Minibinder design against a Flavobacterium T9SS type A sorting domain-containing protein

Target sequence: MLLQVDSYHLGNIPFEPNKIVSFYPNPVNDRITIQLSAIIQLQKAEIYNTLGQFVATETNADFTVNQLSNGVHPIKIKTSKGVIQKNFIKK

Starting binder sequence: SEFHFVRLPRKDVDVNNLRIVDYEEYEPVKGGLVVVIERDEVIVIDGNDNVIARVPIPKGYRTDPSILIEEDEVVAIIEILPQ

This is the structural model for those sequences.
């Protein structure tokens, strides 16, 4: 198995790479927005409940989540560059 | 922000079993990749229960990890950023 670990620190060097994904607000009450780098296209987002069960597919970059239970929700963001898995916190 | 990347060949990772968990919610999971957020560090654990990375979270900082699944690699992306 080939393992590669790369890291770099930006605190002492004035360089900030373009973030490939962010979403906000987090924590979220009602509506979440997915922001991707300009060269990456959103295909869909798959949202999971606090038990890890699939609950919804969203095709728009912003959507409501007020129907979700409070807690930590996995989300799979399918993009032109690949699939990004993150968590968001519903309050 | 500070970024740390942990890359594994995709063929070595069960991509249907990827977890990002707070340390209080962590349960043993095999056949995947687990990113564990502890108070002072982020720990990356492979599918054989090996700790393959530890990334410190300094005081006044937080983390916002994600996992990117690409054609040939799976990448744990560990962002360390001010609170």

All structures and outcomes described here are model predictions, and none comes from an experiment.

Step 1. The binder edit V15F reduces predicted binding. V15 sits in a loop with no lasting hold on the target, yet with phenylalanine there the model cannot place the binder reliably. The contacts do not explain why, and the starting design remains the parent sequence.

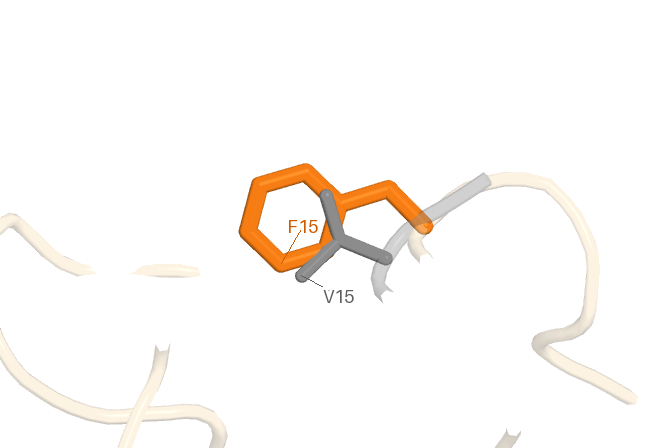
V15F, with no target residue near enough to draw; close-ups show old side chains in gray, new ones in orange and target residues in blue. The close-ups each come from a single predicted structure, whose polar contacts are dashed; some don't hold up in repeat predictions, and the text doesn't count them.

Step 2. E2I, L68M and I69Q together leave predicted binding essentially unchanged. Loop position 2 only grazes the target either way. In strand 7, L68 rests against target G82, and the longer methionine also reaches target K81 and I84. Q69 keeps the isoleucine's packing and backbone hydrogen bond with target V83. Binder D64 and P65 gain backbone hydrogen bonds to target K86, but the edits are not kept.

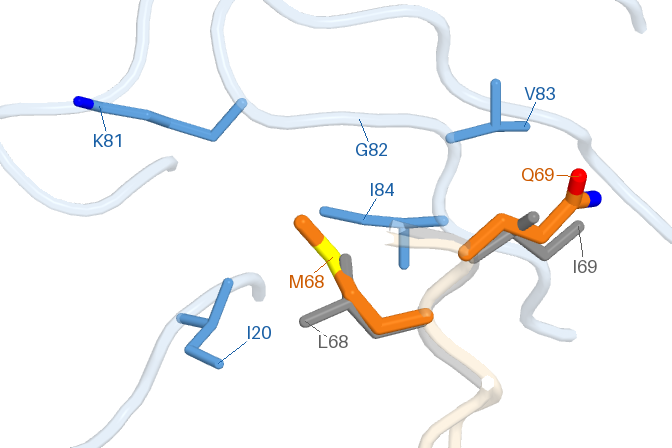
L68M and I69Q with target I20 and K81 to I84.

Step 3. E2S, R7F and L18F bring a large predicted loss and are dropped. In the parent sequence, R7 in strand 1 forms a salt bridge with target D6, the backbone of L18 in strand 2 bonds to target Q85, and E2 contributes little contact. The variant has no dependable bound arrangement. Phenylalanine cannot replace the salt bridge, though that is only one possible cause.

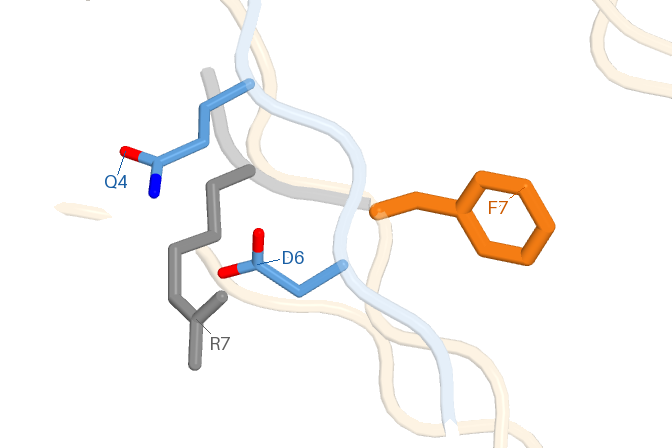
R7F overlaid on the parent complex, with target Q4 and D6.

Step 4. F5I improves predicted binding and becomes the parent sequence. In strand 1, isoleucine keeps the backbone hydrogen bond to target D6 but gives up the ring's packing on target D6 and Y8. Elsewhere, binder S66 trades packing on target K86 for a hydrogen bond, and binder D64 and P65 gain backbone bonds to that lysine. The smaller, strand-favoring residue may let the binder settle better, although those two backbone bonds also appear in step 2 without a gain.

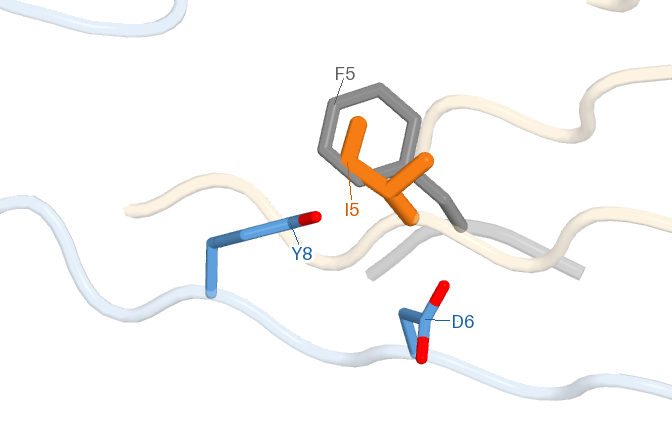
F5I with target D6 and Y8.

Step 5. With P65Q, I67V and L81D, the binder comes out behind in the prediction. Loop residue 65 and strand 7 residue 67 keep their backbone bonds to target K86 and Q85, while position 81 in strand 8 loses its faint contact with target K19. The binder shifts, and its L18 and I20 now pack on target Q85. However, hydrogen bonds from binder L18 to target Q85 and from binder D64 and S66 to target K86 disappear, which may outweigh that packing. The parent sequence stands.

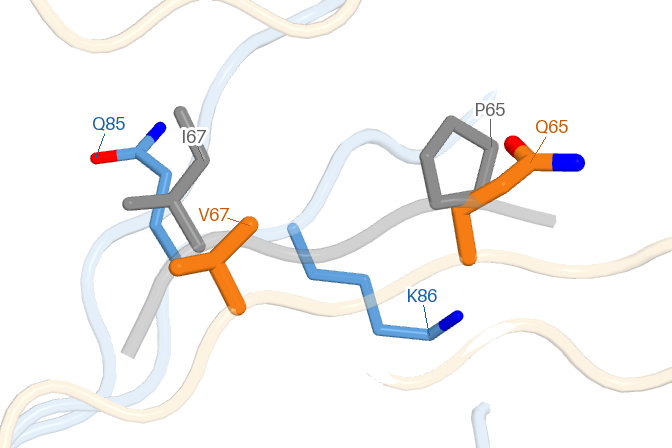
I67V and P65Q with target Q85 and K86.

Step 6. For I5F, E70L and L81M, the predicted effect is negative. The restored F5 lies against target F15 and P17 and no longer bonds to the backbone of target D6, while binder positions 70 and 81 offer little contact. The binder moves, losing the backbone bonds from its D64 and P65 to target K86. Undoing step 4 plausibly contributes, and none of the three edits is retained.

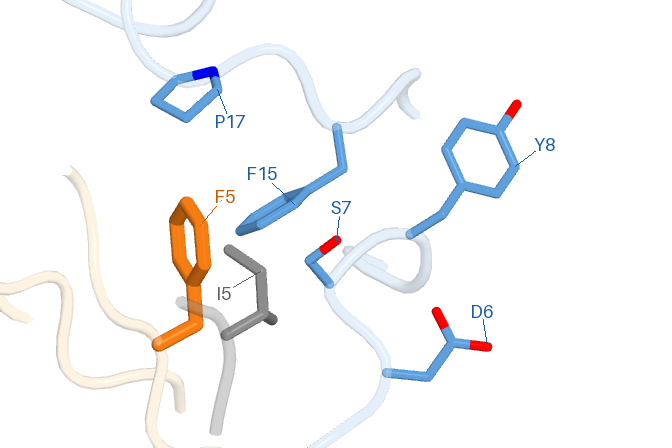
I5F with target D6, S7, Y8, F15 and P17.

Step 7. E79R sharply reduces predicted binding and is discarded. E79 in strand 8 packs against target K19 and forms a salt bridge with it. Arginine would put a positive charge beside that lysine, and repulsion is a likely reason the model finds no convincing complex.

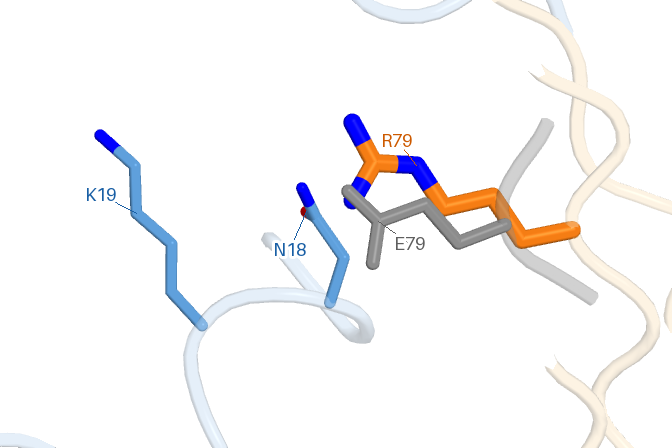
E79R with target N18 and K19.

Step 8. The F3P variant is predicted to bind more weakly, so the parent sequence stays. F3, in the N-terminal loop, packs on target L10 and K19. The much smaller proline only brushes target P17 and N18, and the binder shifts. In this background, nothing appears to make up for the lost aromatic surface.

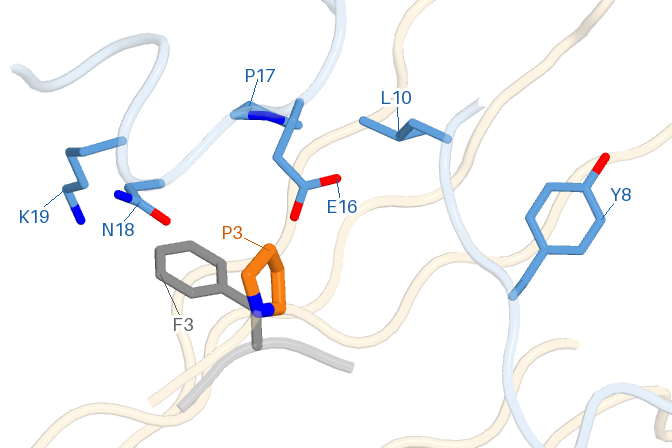
F3P with target Y8, L10, P17, N18 and K19.

Step 9. L8V gives a predicted loss and is not adopted. L8 in strand 1 has no persistent target contact, and valine merely skims target L2. These contacts do not account for the result.

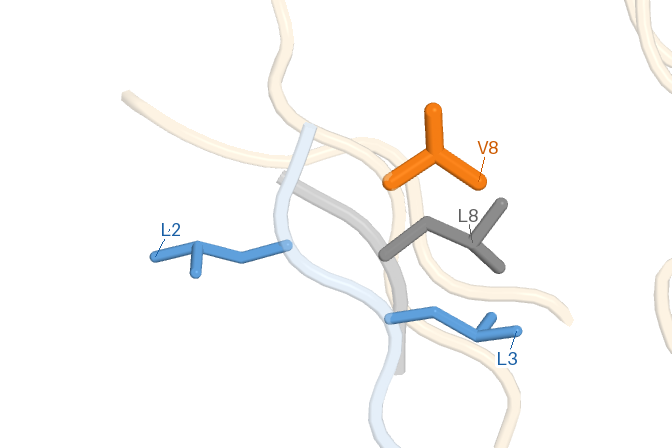
L8V with target L2 and L3.

Step 10. With F3P, L18I and E70F, the binder comes out ahead in the prediction, and all three enter the parent sequence. P3 again gives up the packing on target L10 and K19. I18 keeps its backbone bond to target Q85 and adds packing there, while F70 in strand 7 lightly touches target I20 and K81. As the binder shifts, its I20 packs on target K86, its L68 moves from target G82 to I84, and its I77 moves from target I20 to P17. Since F3P alone is unfavorable, the gain probably depends on one or both of its companions.

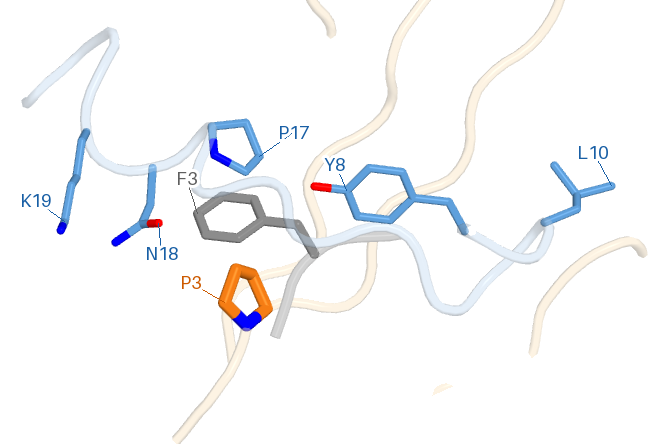
F3P with target Y8, L10, P17, N18 and K19.

Step 11. Predicted binding falls steeply with R7E, R62K and E71D, which are rejected. Binder R7 (strand 1), R62 (strand 6) and E71 (loop) have only glancing contacts, with target F15, N26 and K81 respectively. The variant nevertheless has no reliable placement. R7E reverses a charge and the other edits are conservative, but the contacts single out no cause.

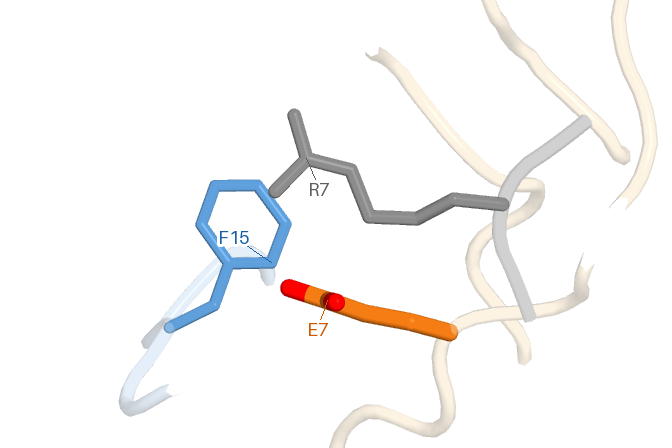
R7E overlaid on the parent complex, with target F15.

Step 12. The predicted effect of I18M, D64E and I77N is strongly negative, and the parent sequence is kept. M18 retains the backbone bond to target Q85 but loses the isoleucine's packing. In its loop, E64 preserves the aspartate's hydrogen bond to target N26 and salt bridge with target K86, and N77 in strand 8 still lies on target P17. The binder shifts and its S66 loses the hydrogen bond to target K86. Poorer packing and a polar group at a hydrophobic spot may both contribute.

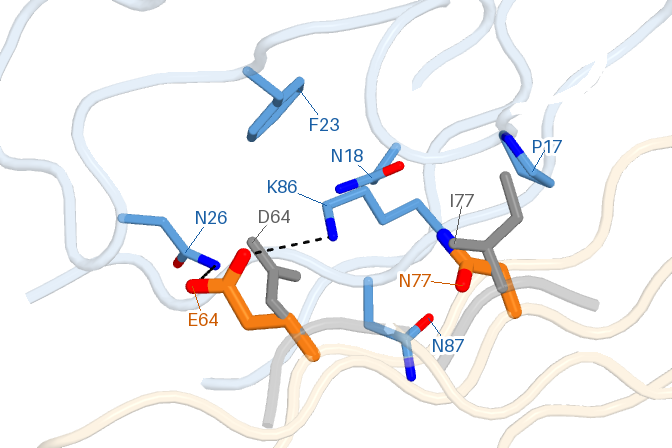
D64E and I77N with target P17, N18, N26 and K86.

Step 13. D64T reduces predicted binding and is set aside. Threonine hydrogen-bonds to target K86 in a shifted complex, but both the salt bridge and the bond to target N26 are gone. A neutral hydroxyl seems a poor substitute for a carboxylate that serves two partners.

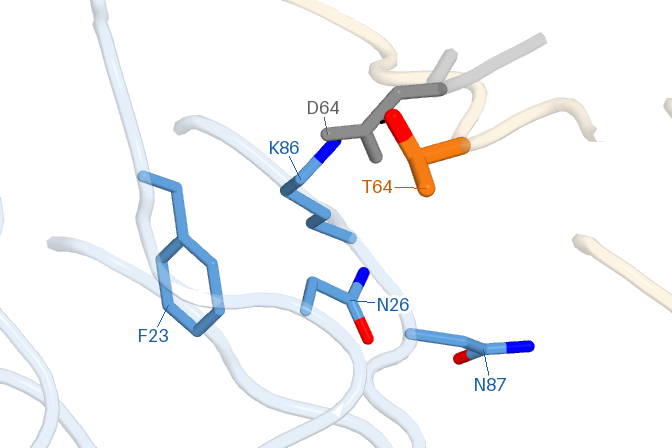
D64T with target F23, N26, K86 and N87.

Step 14. I20V, S66T and F70L produce a predicted loss and are not carried forward. In strand 2, V20 keeps the backbone bond to target N87 but, one carbon shorter, no longer packs on target K86 and N87. T66 in strand 7 contacts target K86 as serine does. The binder moves, and L70 lies on target L10, away from the ring's former neighbors. Trimming either hydrophobic side chain could be responsible.

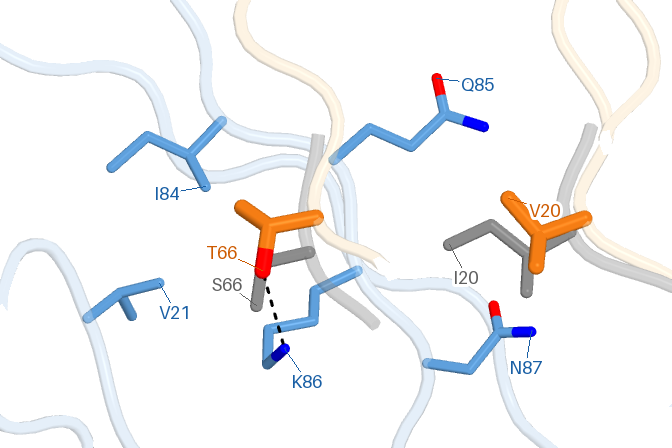
S66T and I20V with target V21 and I84 to N87.

Step 15. A binder carrying R7Y, I18M and E79F is predicted to bind far more weakly, and the parent sequence stands. In a shifted complex, Y7 only grazes target Y8 and H9, while F79 packs on target N18, which the glutamate hardly reached. M18 loses the packing on target Q85, as in step 12. That repetition casts suspicion on methionine, though it is never tested alone.

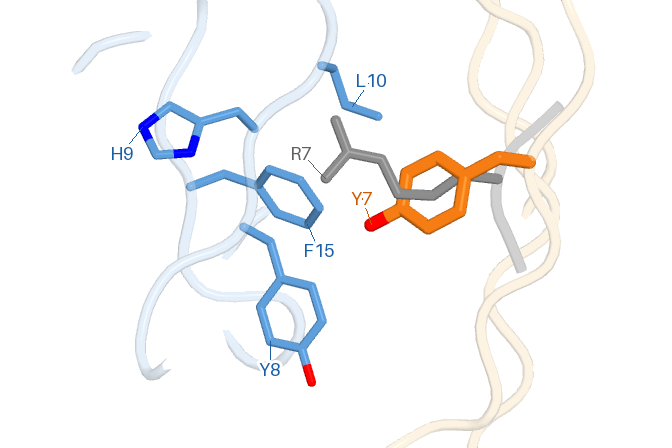
R7Y with target Y8, H9, L10 and F15.

Step 16. S66T on its own yields a predicted gain and joins the parent sequence. Both residues hydrogen-bond to target K86 and pack on it, so the contacts show no clear reason. Threonine keeps the hydroxyl, and its branched shape may steady strand 7. The result suggests that the loss in step 14 comes from I20V, F70L or both.

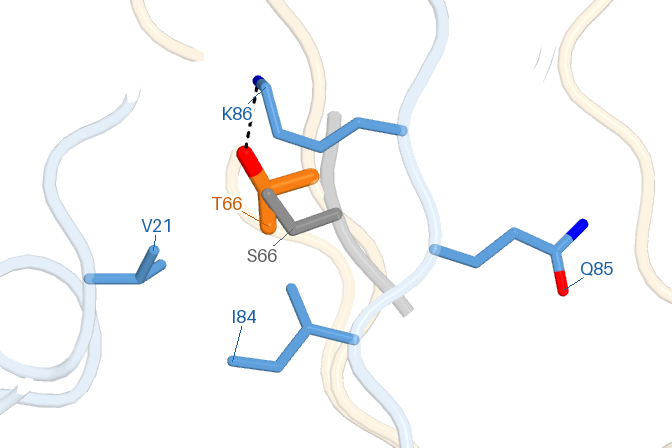
S66T with target V21, I84, Q85 and K86.

Step 17. R7K, L8M and D64N reduce predicted binding and are left out. K7 gains packing on target Y8, and position 8 stays clear of the target. N64 hydrogen-bonds to target K86 and N87 but lacks the salt bridge and the bond to target N26. The binder shifts, its I20 losing packing on target K86 and N87 and its F70 on target I20. This fits step 13 in suggesting that the charge at position 64 matters.

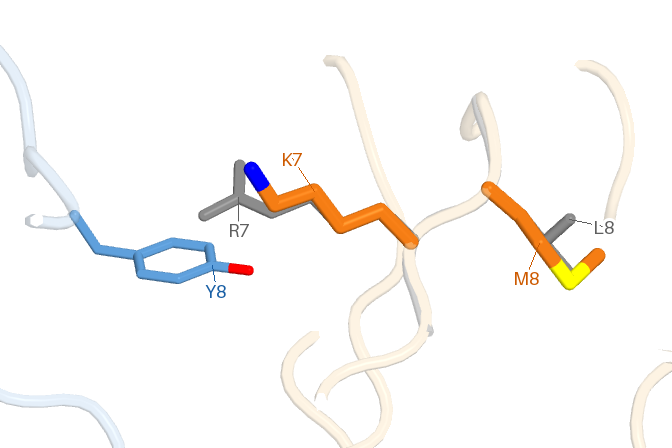
R7K and L8M with target Y8, the parent binder overlaid on the variant complex.

Step 18. The combination of P65V, L68F and F70L falls behind in the prediction and is not kept. V65 loses the proline's backbone bond to target K86. F68 adds target I20 to the packing on target I84, but L70 scarcely touches the target, whereas F70 covers target I20, K81 and G82. The binder shifts and its I20 comes away from target K86. Moving the ring from position 70 to 68 apparently fails to offset these losses.

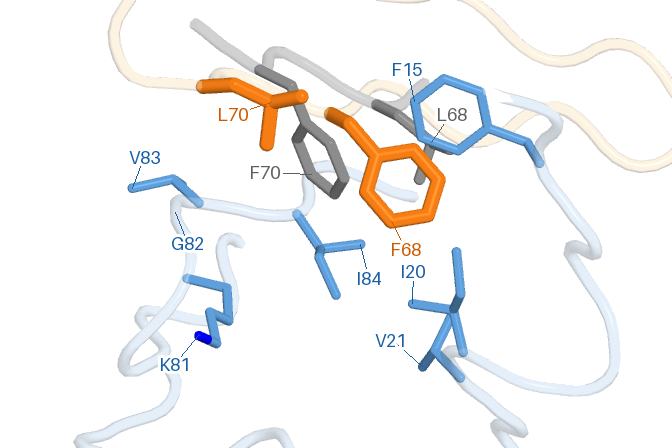
L68F and F70L with target F15, I20, V21 and K81 to I84.

The best design is the one from step 16, carrying F3P, F5I, L18I, S66T and E70F. Its modelled interface is confident, and its predicted binding is greatly improved over the start.

Final binder sequence: SEPHIVRLPRKDVDVNNIRIVDYEEYEPVKGGLVVVIERDEVIVIDGNDNVIARVPIPKGYRTDPTILIFEDEVVAIIEILPQ

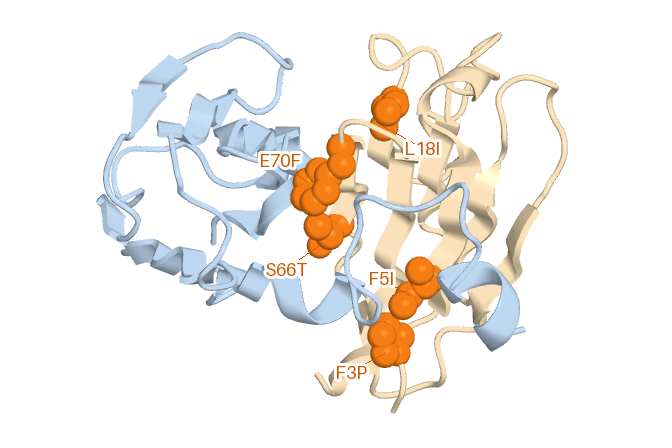
The final complex, with the target pale blue, the binder pale orange and side chains that differ from the start as orange spheres.

The predictions favor a binder that pairs with the target's strand from G82 to N87. Binder I67 and I69 bond backbone to backbone with target Q85 and V83, and the backbones of binder I18 and I20 bond to target Q85 and N87. Target K86 is the polar hub, best met by aspartate at binder position 64, the backbone of P65 and threonine at 66. Binder D64 and R62 also hold target N26.

Around this core, the favored design has branched hydrophobic side chains: isoleucine at 18 and 20, L68 against target I84, and I5 and I77 against target P17. A ring at 70 covers target I20, K81 and G82, although the evidence for positions 18, 20, 68, 70 and 77 comes from combined edits. P3, beside target N18, is supported only together with I18 and F70.

The predictions argue against a neutral residue at binder position 64, a positive charge facing target K19, and probably methionine at 18 or smaller side chains at 20 and 70. Binder positions with little target contact, such as 8 and 15, are not necessarily safe to change.